# Mutations in a minibinder against an Amycolatopsis SCO family protein

The target was an SCO family protein from Amycolatopsis.

Target sequence: MNSSCCTPPGSGSATIVRPVPTVGGNFRLIDDSGTEVTEQSYFGKYLLVFFGFTRCQTVCPPALARIDRVLDKLGELGNRVQALYVTVDPERDTPDVLHAFLAARHPRITGLTGSAEEIESMKKAYHVHARRVDDPDGYRMPHSAFTFLMGPQGEYLTHFADTVDSKDIAAAAERFLAVR

Starting binder sequence: GEKVKDVVEFFDELVPHKTKKGEYRVDVTLQLADYDEENNVLTIIAFFMVFDKDGNLNPREVILMAEVNANTPIEELLEKILEQVEKEVIDKQ

Structure prediction before any mutation:
């Protein structure tokens, strides 16, 4: 709360800007084979992390295709990268649903799900705000289509907005991978 | 000018920021996190990549949260965000 509590936001009160923790941290989820995984399960690999849900027909299909193209462009270096598709809709995206969704078209991308609490914890750690927008007609999900690049100790390296071409993502990833 | 609510999805641009000690290059991406319609307030996450004169990307990752009236001119939000980046980059050396 500002030192002045008498000015409500809707009356033109001051813009508030503050720092937040960086992306990343511990998680405990279930992959699409039903195996429990944590951030430590992926140590040693770079991660491409995208948050979505299987019923998303707008931003998710292009994002998944883009991740596949990045892995193609990385060639052998792609073996050092694990792509993760983390659901924001765990109630409907069970391990079997994620597996069926990914196995045929995106076999290099592993789905992650978990309890509502476990998924909310990872969303918070990555600053993903894919909330349901409550309205009479159901739901809209304002959501970032960021793909995060994480390093081999789980550290945040960078992110890519949905407009970044796979060529540029691959080039950026190569720079981090080449340092090793 | 344009309102924050109308342009938030298009903020993926380089913003050079000059300081007393030199010029930093700042890449910014904005994400809408929440809209409180009752109070007309947007919550925005700003992801920054800060590069020094030598082109070093890290360790000065800056991630900010902004709460702003949805009708605020975009220039006002950008000014306040860059003020905070300067605090996070310069004051924390």
């Amino acid at each position: 709360m500002n030192s002045s509590c008498c000015t409500p936001p809707g009356s033109g009160s001051a813009t508030i800007v503050r720092p937040v923790p960086t992306v990343g941290g511990n998680f405990r989820l279930i992959d699409d084979s039903g195996t429990e995984v944590t951030e430590q399960s992926y140590f040693g690999k770079y991660l491409l992390v995208f948050f979505g849900f299987t019923r998303c027909q707008t931003v998710c299909p292009p994002a998944l295709a883009r991740i596949d193209r990045v892995l193609d462009k990385l060639g052998e270096l792609g073996n050092r990268v694990q792509a993760l598709y983390v659901t924001v809709d765990p109630e409907r995206d069970t391990p079997d649903v994620l597996h069926a969704f990914l196995a045929a078209r995106h076999p290099r991308i592993t789905g992650l799900t978990g309890s509502a609490e476990e998924i909310e914890s990872m969303k918070k750690a990555y600053h993903v705000h894919a909330r349901r927008v409550d309205d009479p007609d159901g739901y809209r999900m304002p959501h970032s289509a960021f793909t995060f690049l994480m390093g081999p100790q789980g550290e945040y390296l960078t992110h890519f907005a949905d407009t970044v071409d796979s060529k540029d993502i691959a080039a950026a990833a190569e720079r981090f991978l080449a340092v090793r | 000018g344009e309102k924050v609510k109308d342009v938030v999805e298009f903020f993926d641009e380089l913003v050079p920021h000059k300081t007393k000690k030199g010029e930093y290059r700042v890449d910014v991406t904005l994400q809408l996190a929440d809209y409180d319609e009752e109070n007309n307030v947007l919550t925005i996450i700003a992801f920054f990549m800060v590069f020094d004169k030598d082109g070093n990307l890290n360790p000065r990752e800056v991630i900010l949260m902004a709460e702003v009236n949805a009708n605020t001119p975009i220039e006002e939000l950008l000014e306040k965000i860059l003020e905070q980046v300067e605090k996070e980059v310069i004051d924390k050396q």

All structures and binding outcomes described here were computed, not measured.

## F10N and F48T

When F10N and F48T were modeled together in the starting binder, the complex was greatly stabilized. Neither position 10, in a loop, nor position 48, on strand 3, had a lasting contact with the target before or after. Elsewhere, binder Q84 gained packing against target P19, which hardly accounts for so large a change. Replacing bulky aromatic rings with small polar groups may have altered how the binder folded or sat, but neither mutation was tested alone. This variant became the template, the design on which further mutations were made.

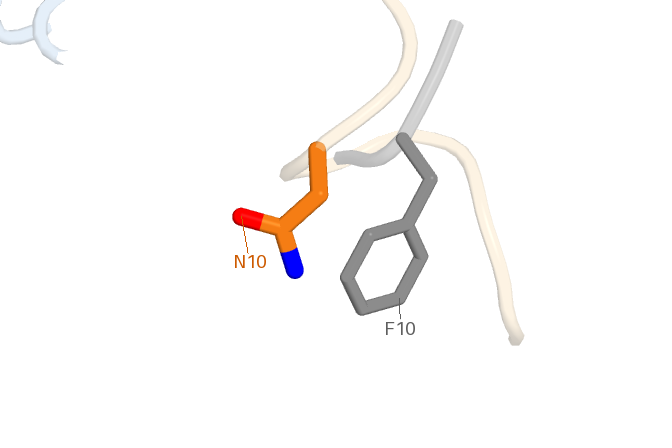
Binder mutation F10N, with no target residue near enough to draw; close-ups show the old side chain in gray, the new one in orange and target residues in blue. Throughout, dashed lines are the polar contacts of just the one model drawn; the discussion ignores those that don't recur across predictions.

## D27H and T72S

D27H with T72S was predicted to leave the binder better able to bind the target. On strand 2, D27 had made no stable contact, whereas H27 grazed target S144, A161 and T163. Loop position 72 brushed target T15 with either side chain.

The binder also shifted. Its E9 formed a salt bridge with target R131, T48 made a backbone hydrogen bond to target H159, and M49 moved from target T158 to F160. Packing was lost between binder E61 and target Y156, and between binder I63 and target H127. The gain may have come from this new seating, and both mutations were carried forward.

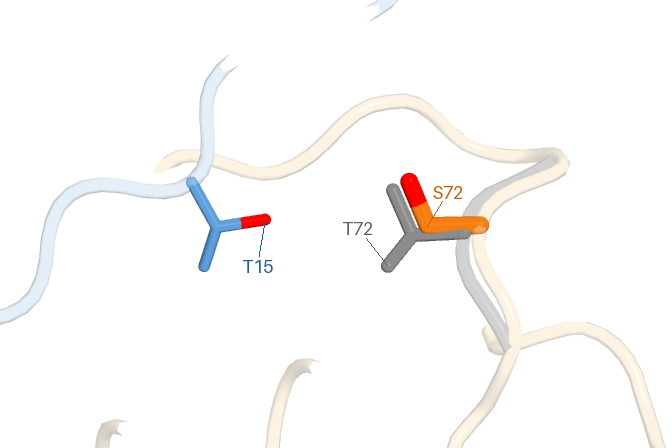
T72S beside target T15, with the old binder laid onto the new pose.

## N10Y and T48S

Following N10Y and T48S, the binder was expected to bind about as tightly as the template. The faint contact of N10 with target H143 disappeared with tyrosine, while binder E9 gained a backbone hydrogen bond to that histidine. S48 kept the backbone hydrogen bond to target H159, which evidently did not require threonine's methyl group. The template stayed as it was.

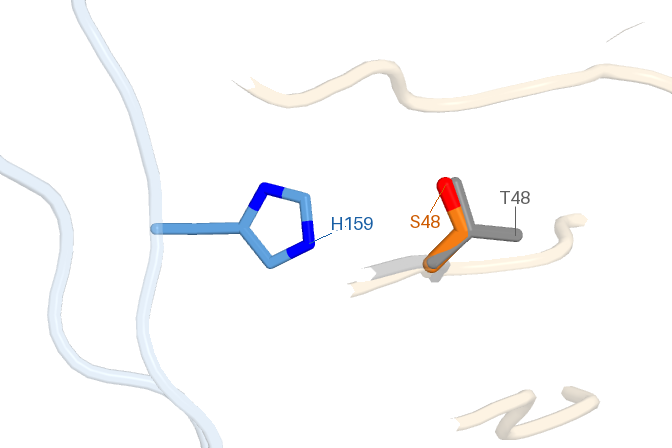
T48S beside target H159.

## E67R

Grafting E67R onto the template loosened its predicted grip on the target. This strand 4 position paired its backbone with that of target I16 both before and after the charge reversal. However, the binder moved, losing the bonds of its E9 to target R131 and its T48 to target H159, along with the packing of M49 against target F160. New contacts of binder D12 with target A161 and binder T29 with target H159 apparently did not compensate. The mutation was dropped.

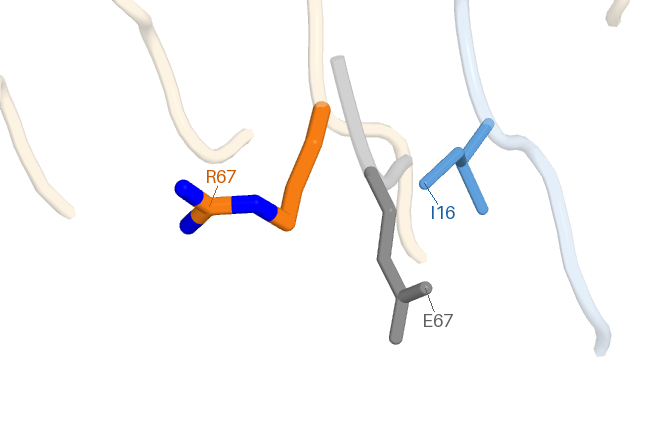
E67R beside target I16.

## F47V

The F47V variant was predicted to engage the target far less strongly than the template did. On strand 3, F47 had nestled among target H127, F146, F148 and H159. With valine, the binder could not be placed reliably, so there were no new contacts to compare. A short, branched side chain probably could not fill the space between these aromatic rings. The template kept F47.

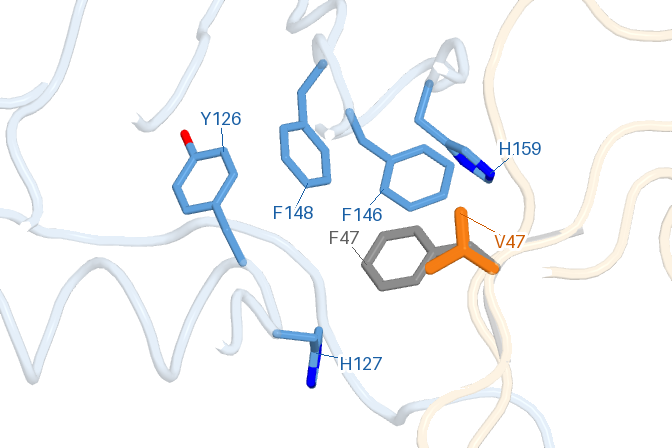
F47V laid onto the earlier pose, among target Y126, H127, F146, F148 and H159.

## M49E and M65P

When M49E and M65P were modeled, the complex was severely destabilized, and no dependable binding arrangement emerged. On strand 3, M49 had lain against target H159, F160, A161 and V164, a largely nonpolar patch where burying a carboxylate would be costly. On strand 4, M65 had paired its backbone with that of target R18; proline lacks an amide hydrogen and tends to disrupt such pairing. Either mutation could have been responsible, and neither was kept.

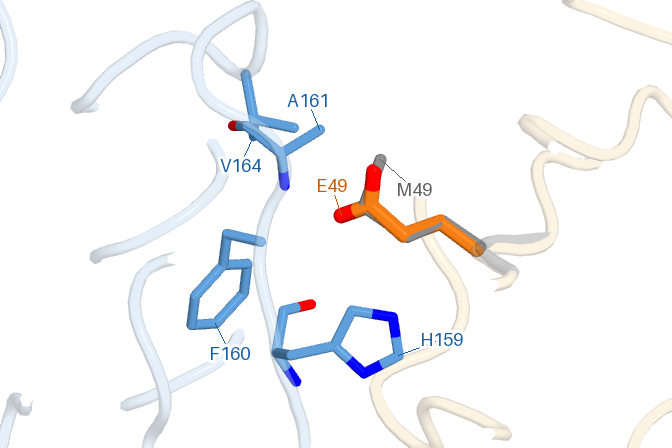
M49E laid onto the earlier pose, with target H159, F160, A161 and V164.

## D12Y and L57F

D12Y with L57F was predicted to leave the binder much less able to bind the target. On strand 1, D12 had rested against target H143, but tyrosine found no lasting partner. In a loop, F57 retained leucine's contact with target F160 and also reached A172. Extra nonpolar contact therefore did not guarantee a gain, although the effects of the two larger side chains could not be separated. Both were set aside.

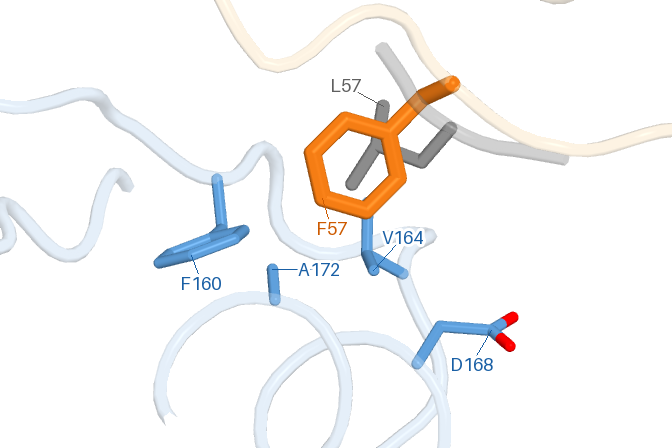
L57F with target F160, V164, D168 and A172.

## F51V and I81V

Following F51V and I81V, the binder was expected to bind less tightly than the template. Position 51, on strand 3, had no persistent target contact in either form, and position 81, on the helix, still met target V17. The contacts did not explain the loss, though the smaller side chains may have left the binder less well packed internally. The template was retained.

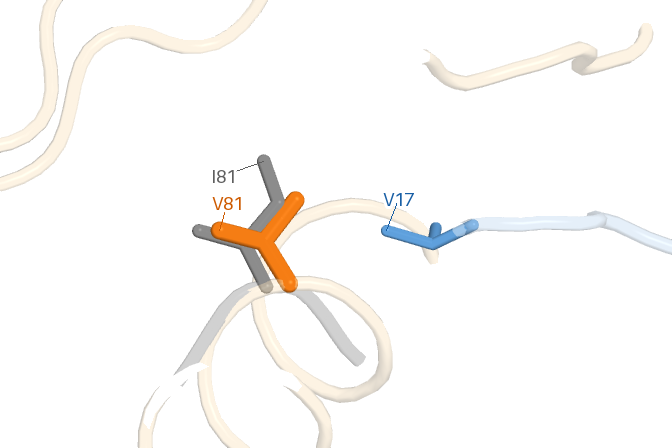
I81V beside target V17.

## E61A

Grafting E61A onto the template improved its computed grip on the target. The loop glutamate had only skimmed target Y156, T158 and H159. Alanine settled against H159, and nearby binder P59 gained packing against target A172. Removing a charged group that had no salt-bridge partner on the target plausibly let the loop lie closer. This variant became the template.

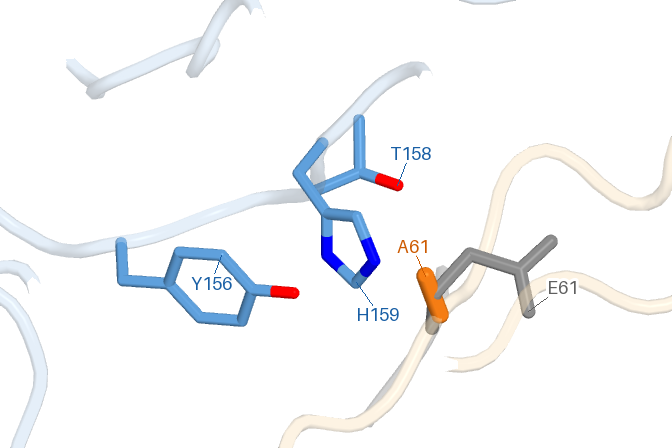
E61A with target Y156, T158 and H159.

## L32Y and V68S

In the predictions, the variant with L32Y and V68S engaged the target about as strongly as the template did. Position 32, on strand 2, only grazed target H129 with either residue. On strand 4, serine reduced valine's packing against target T15 to a light touch, while binder Q84 gained contact with target R18 and P19. These changes may have been minor or may have offset each other. Neither mutation was adopted.

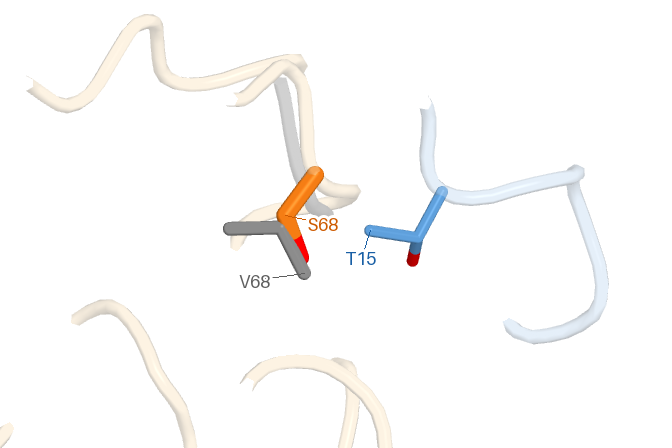
V68S beside target T15.

## T29I

When T29I was modeled, the stability of the complex was essentially unaffected. Both residues leaned on target F146 from strand 2. Threonine and isoleucine both branch at the beta carbon, so their shared shape may have mattered more than the hydroxyl group. The template kept T29.

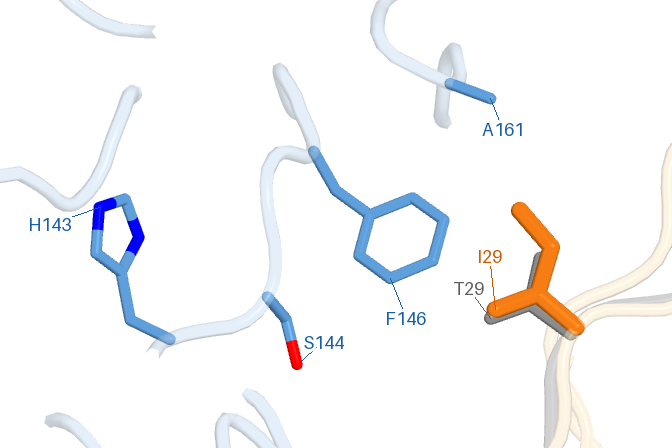
T29I with target H143, S144, F146 and A161.

## F11N and Q31I

F11N with Q31I was predicted to leave the binder less able to bind the target. Loop position 11 had no regular target contact either way. On strand 2, Q31 had hydrogen-bonded to the backbone of target H127 and H129 and packed against H129 and P142. Isoleucine, lacking the side-chain amide, kept only the H129 packing.

Binder M49 and A61 also lost contact with target H159, although binder L57 reached target D168 and binder E67 formed a salt bridge with target R18. The missing hydrogen bonds were a likely cause of the decline, but F11N could have contributed. Both mutations were discarded.

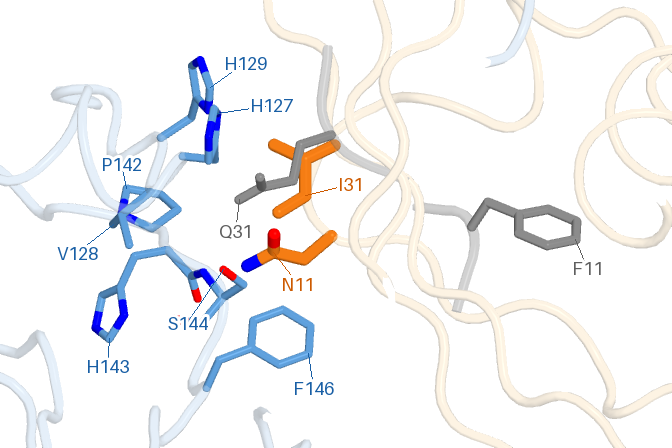
Q31I and F11N, with target residues including H127, H129 and P142.

## Q84D

Following Q84D, the binder was expected to hold the target about as tightly as the template did. This helix position stayed against target V17 despite becoming shorter and negatively charged, suggesting that the contact did not depend on glutamine's amide. Q84 remained in the template.

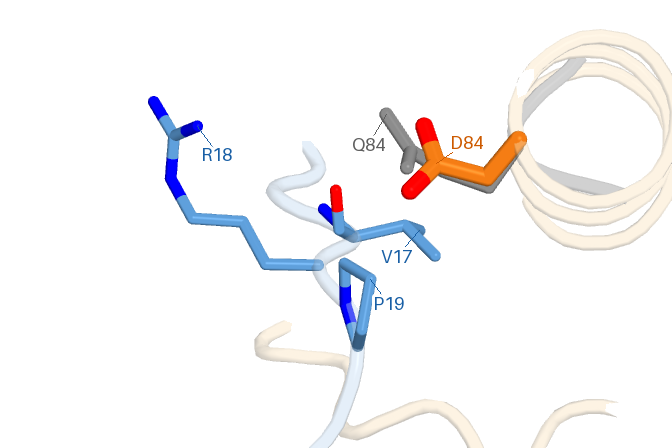
Q84D with target V17, R18 and P19.

## V8Y and A66F

Grafting V8Y and A66F onto the template greatly loosened its predicted grip. Loop position 8 made no sustained target contact before or after. On strand 4, A66 had lightly touched target I16 and V17, whereas F66 pressed against A14, T15 and I16, and the binder shifted.

Binder Q31 and I45 gained packing against target H127, and I45 also reached target P21. However, binder I63 lost its backbone pairing with target V20 and its packing against V20 and V23. The large ring at 66 may have pried part of the strand away, although V8Y could not be excluded. Neither mutation was carried forward.

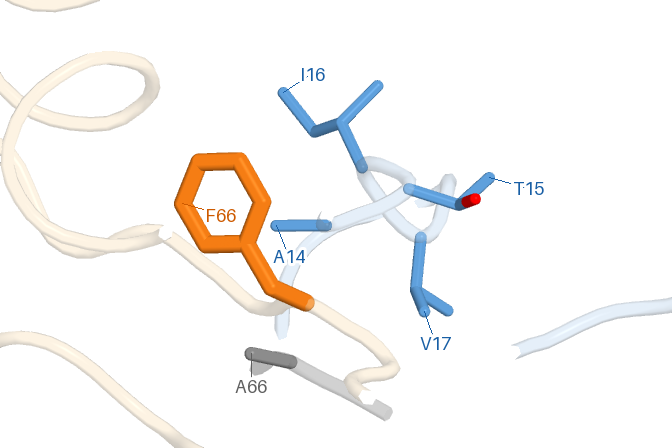
A66F with target A14, T15, I16 and V17.

## H27N and A33Q

The variant with H27N and A33Q was computed to engage the target about as strongly as the template did. Both strand 2 positions had only marginal contacts. N27 still brushed target A161 but no longer T163, and Q33 lost alanine's slight touch on target H129. Such faint contacts probably contributed little, and the template was left unchanged.

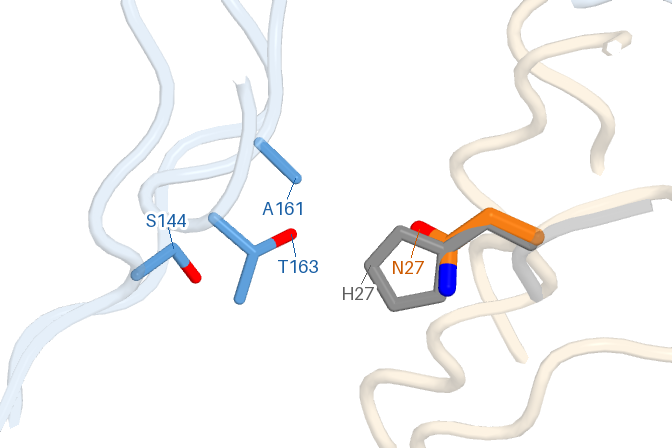
H27N with target S144, A161 and T163.

## The best design and what the target wants

The best design carried F10N, D27H, F48T, E61A and T72S. It was predicted to bind far better than the starting binder, with a confidently modeled interface.

Final binder sequence: GEKVKDVVENFDELVPHKTKKGEYRVHVTLQLADYDEENNVLTIIAFTMVFDKDGNLNPRAVILMAEVNANSPIEELLEKILEQVEKEVIDKQ

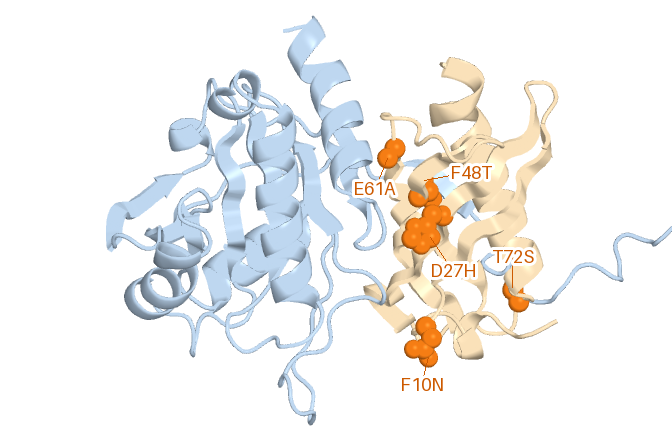
The whole final complex, with the target in pale blue, the binder in pale orange and side chains that differ from the start as orange spheres.

The predictions favored a binder that combined strand pairing with nonpolar packing. Binder I63, M65 and E67 paired their backbones with target V20, R18 and I16, while binder L64 and the helix covered target V17 and P19. Binder position 47 called for a large side chain such as phenylalanine against target H127, F146, F148 and H159. Alanine was preferred to glutamate at binder position 61, beside target H159.

Paired mutations suggested, less certainly, keeping a flexible nonpolar residue at binder position 49 for the patch around target F160, and a hydrogen-bonding side chain at binder position 31 for the backbone of target H127 and H129. Binder positions 29 and 84 tolerated the replacements tried.

The predictions argued against valine at binder position 47 and arginine at 67. With the caveat that these were changed in pairs, they also disfavored charge at 49, proline at 65, added bulk at 12, 57 or 66, and smaller side chains at 51 and 81.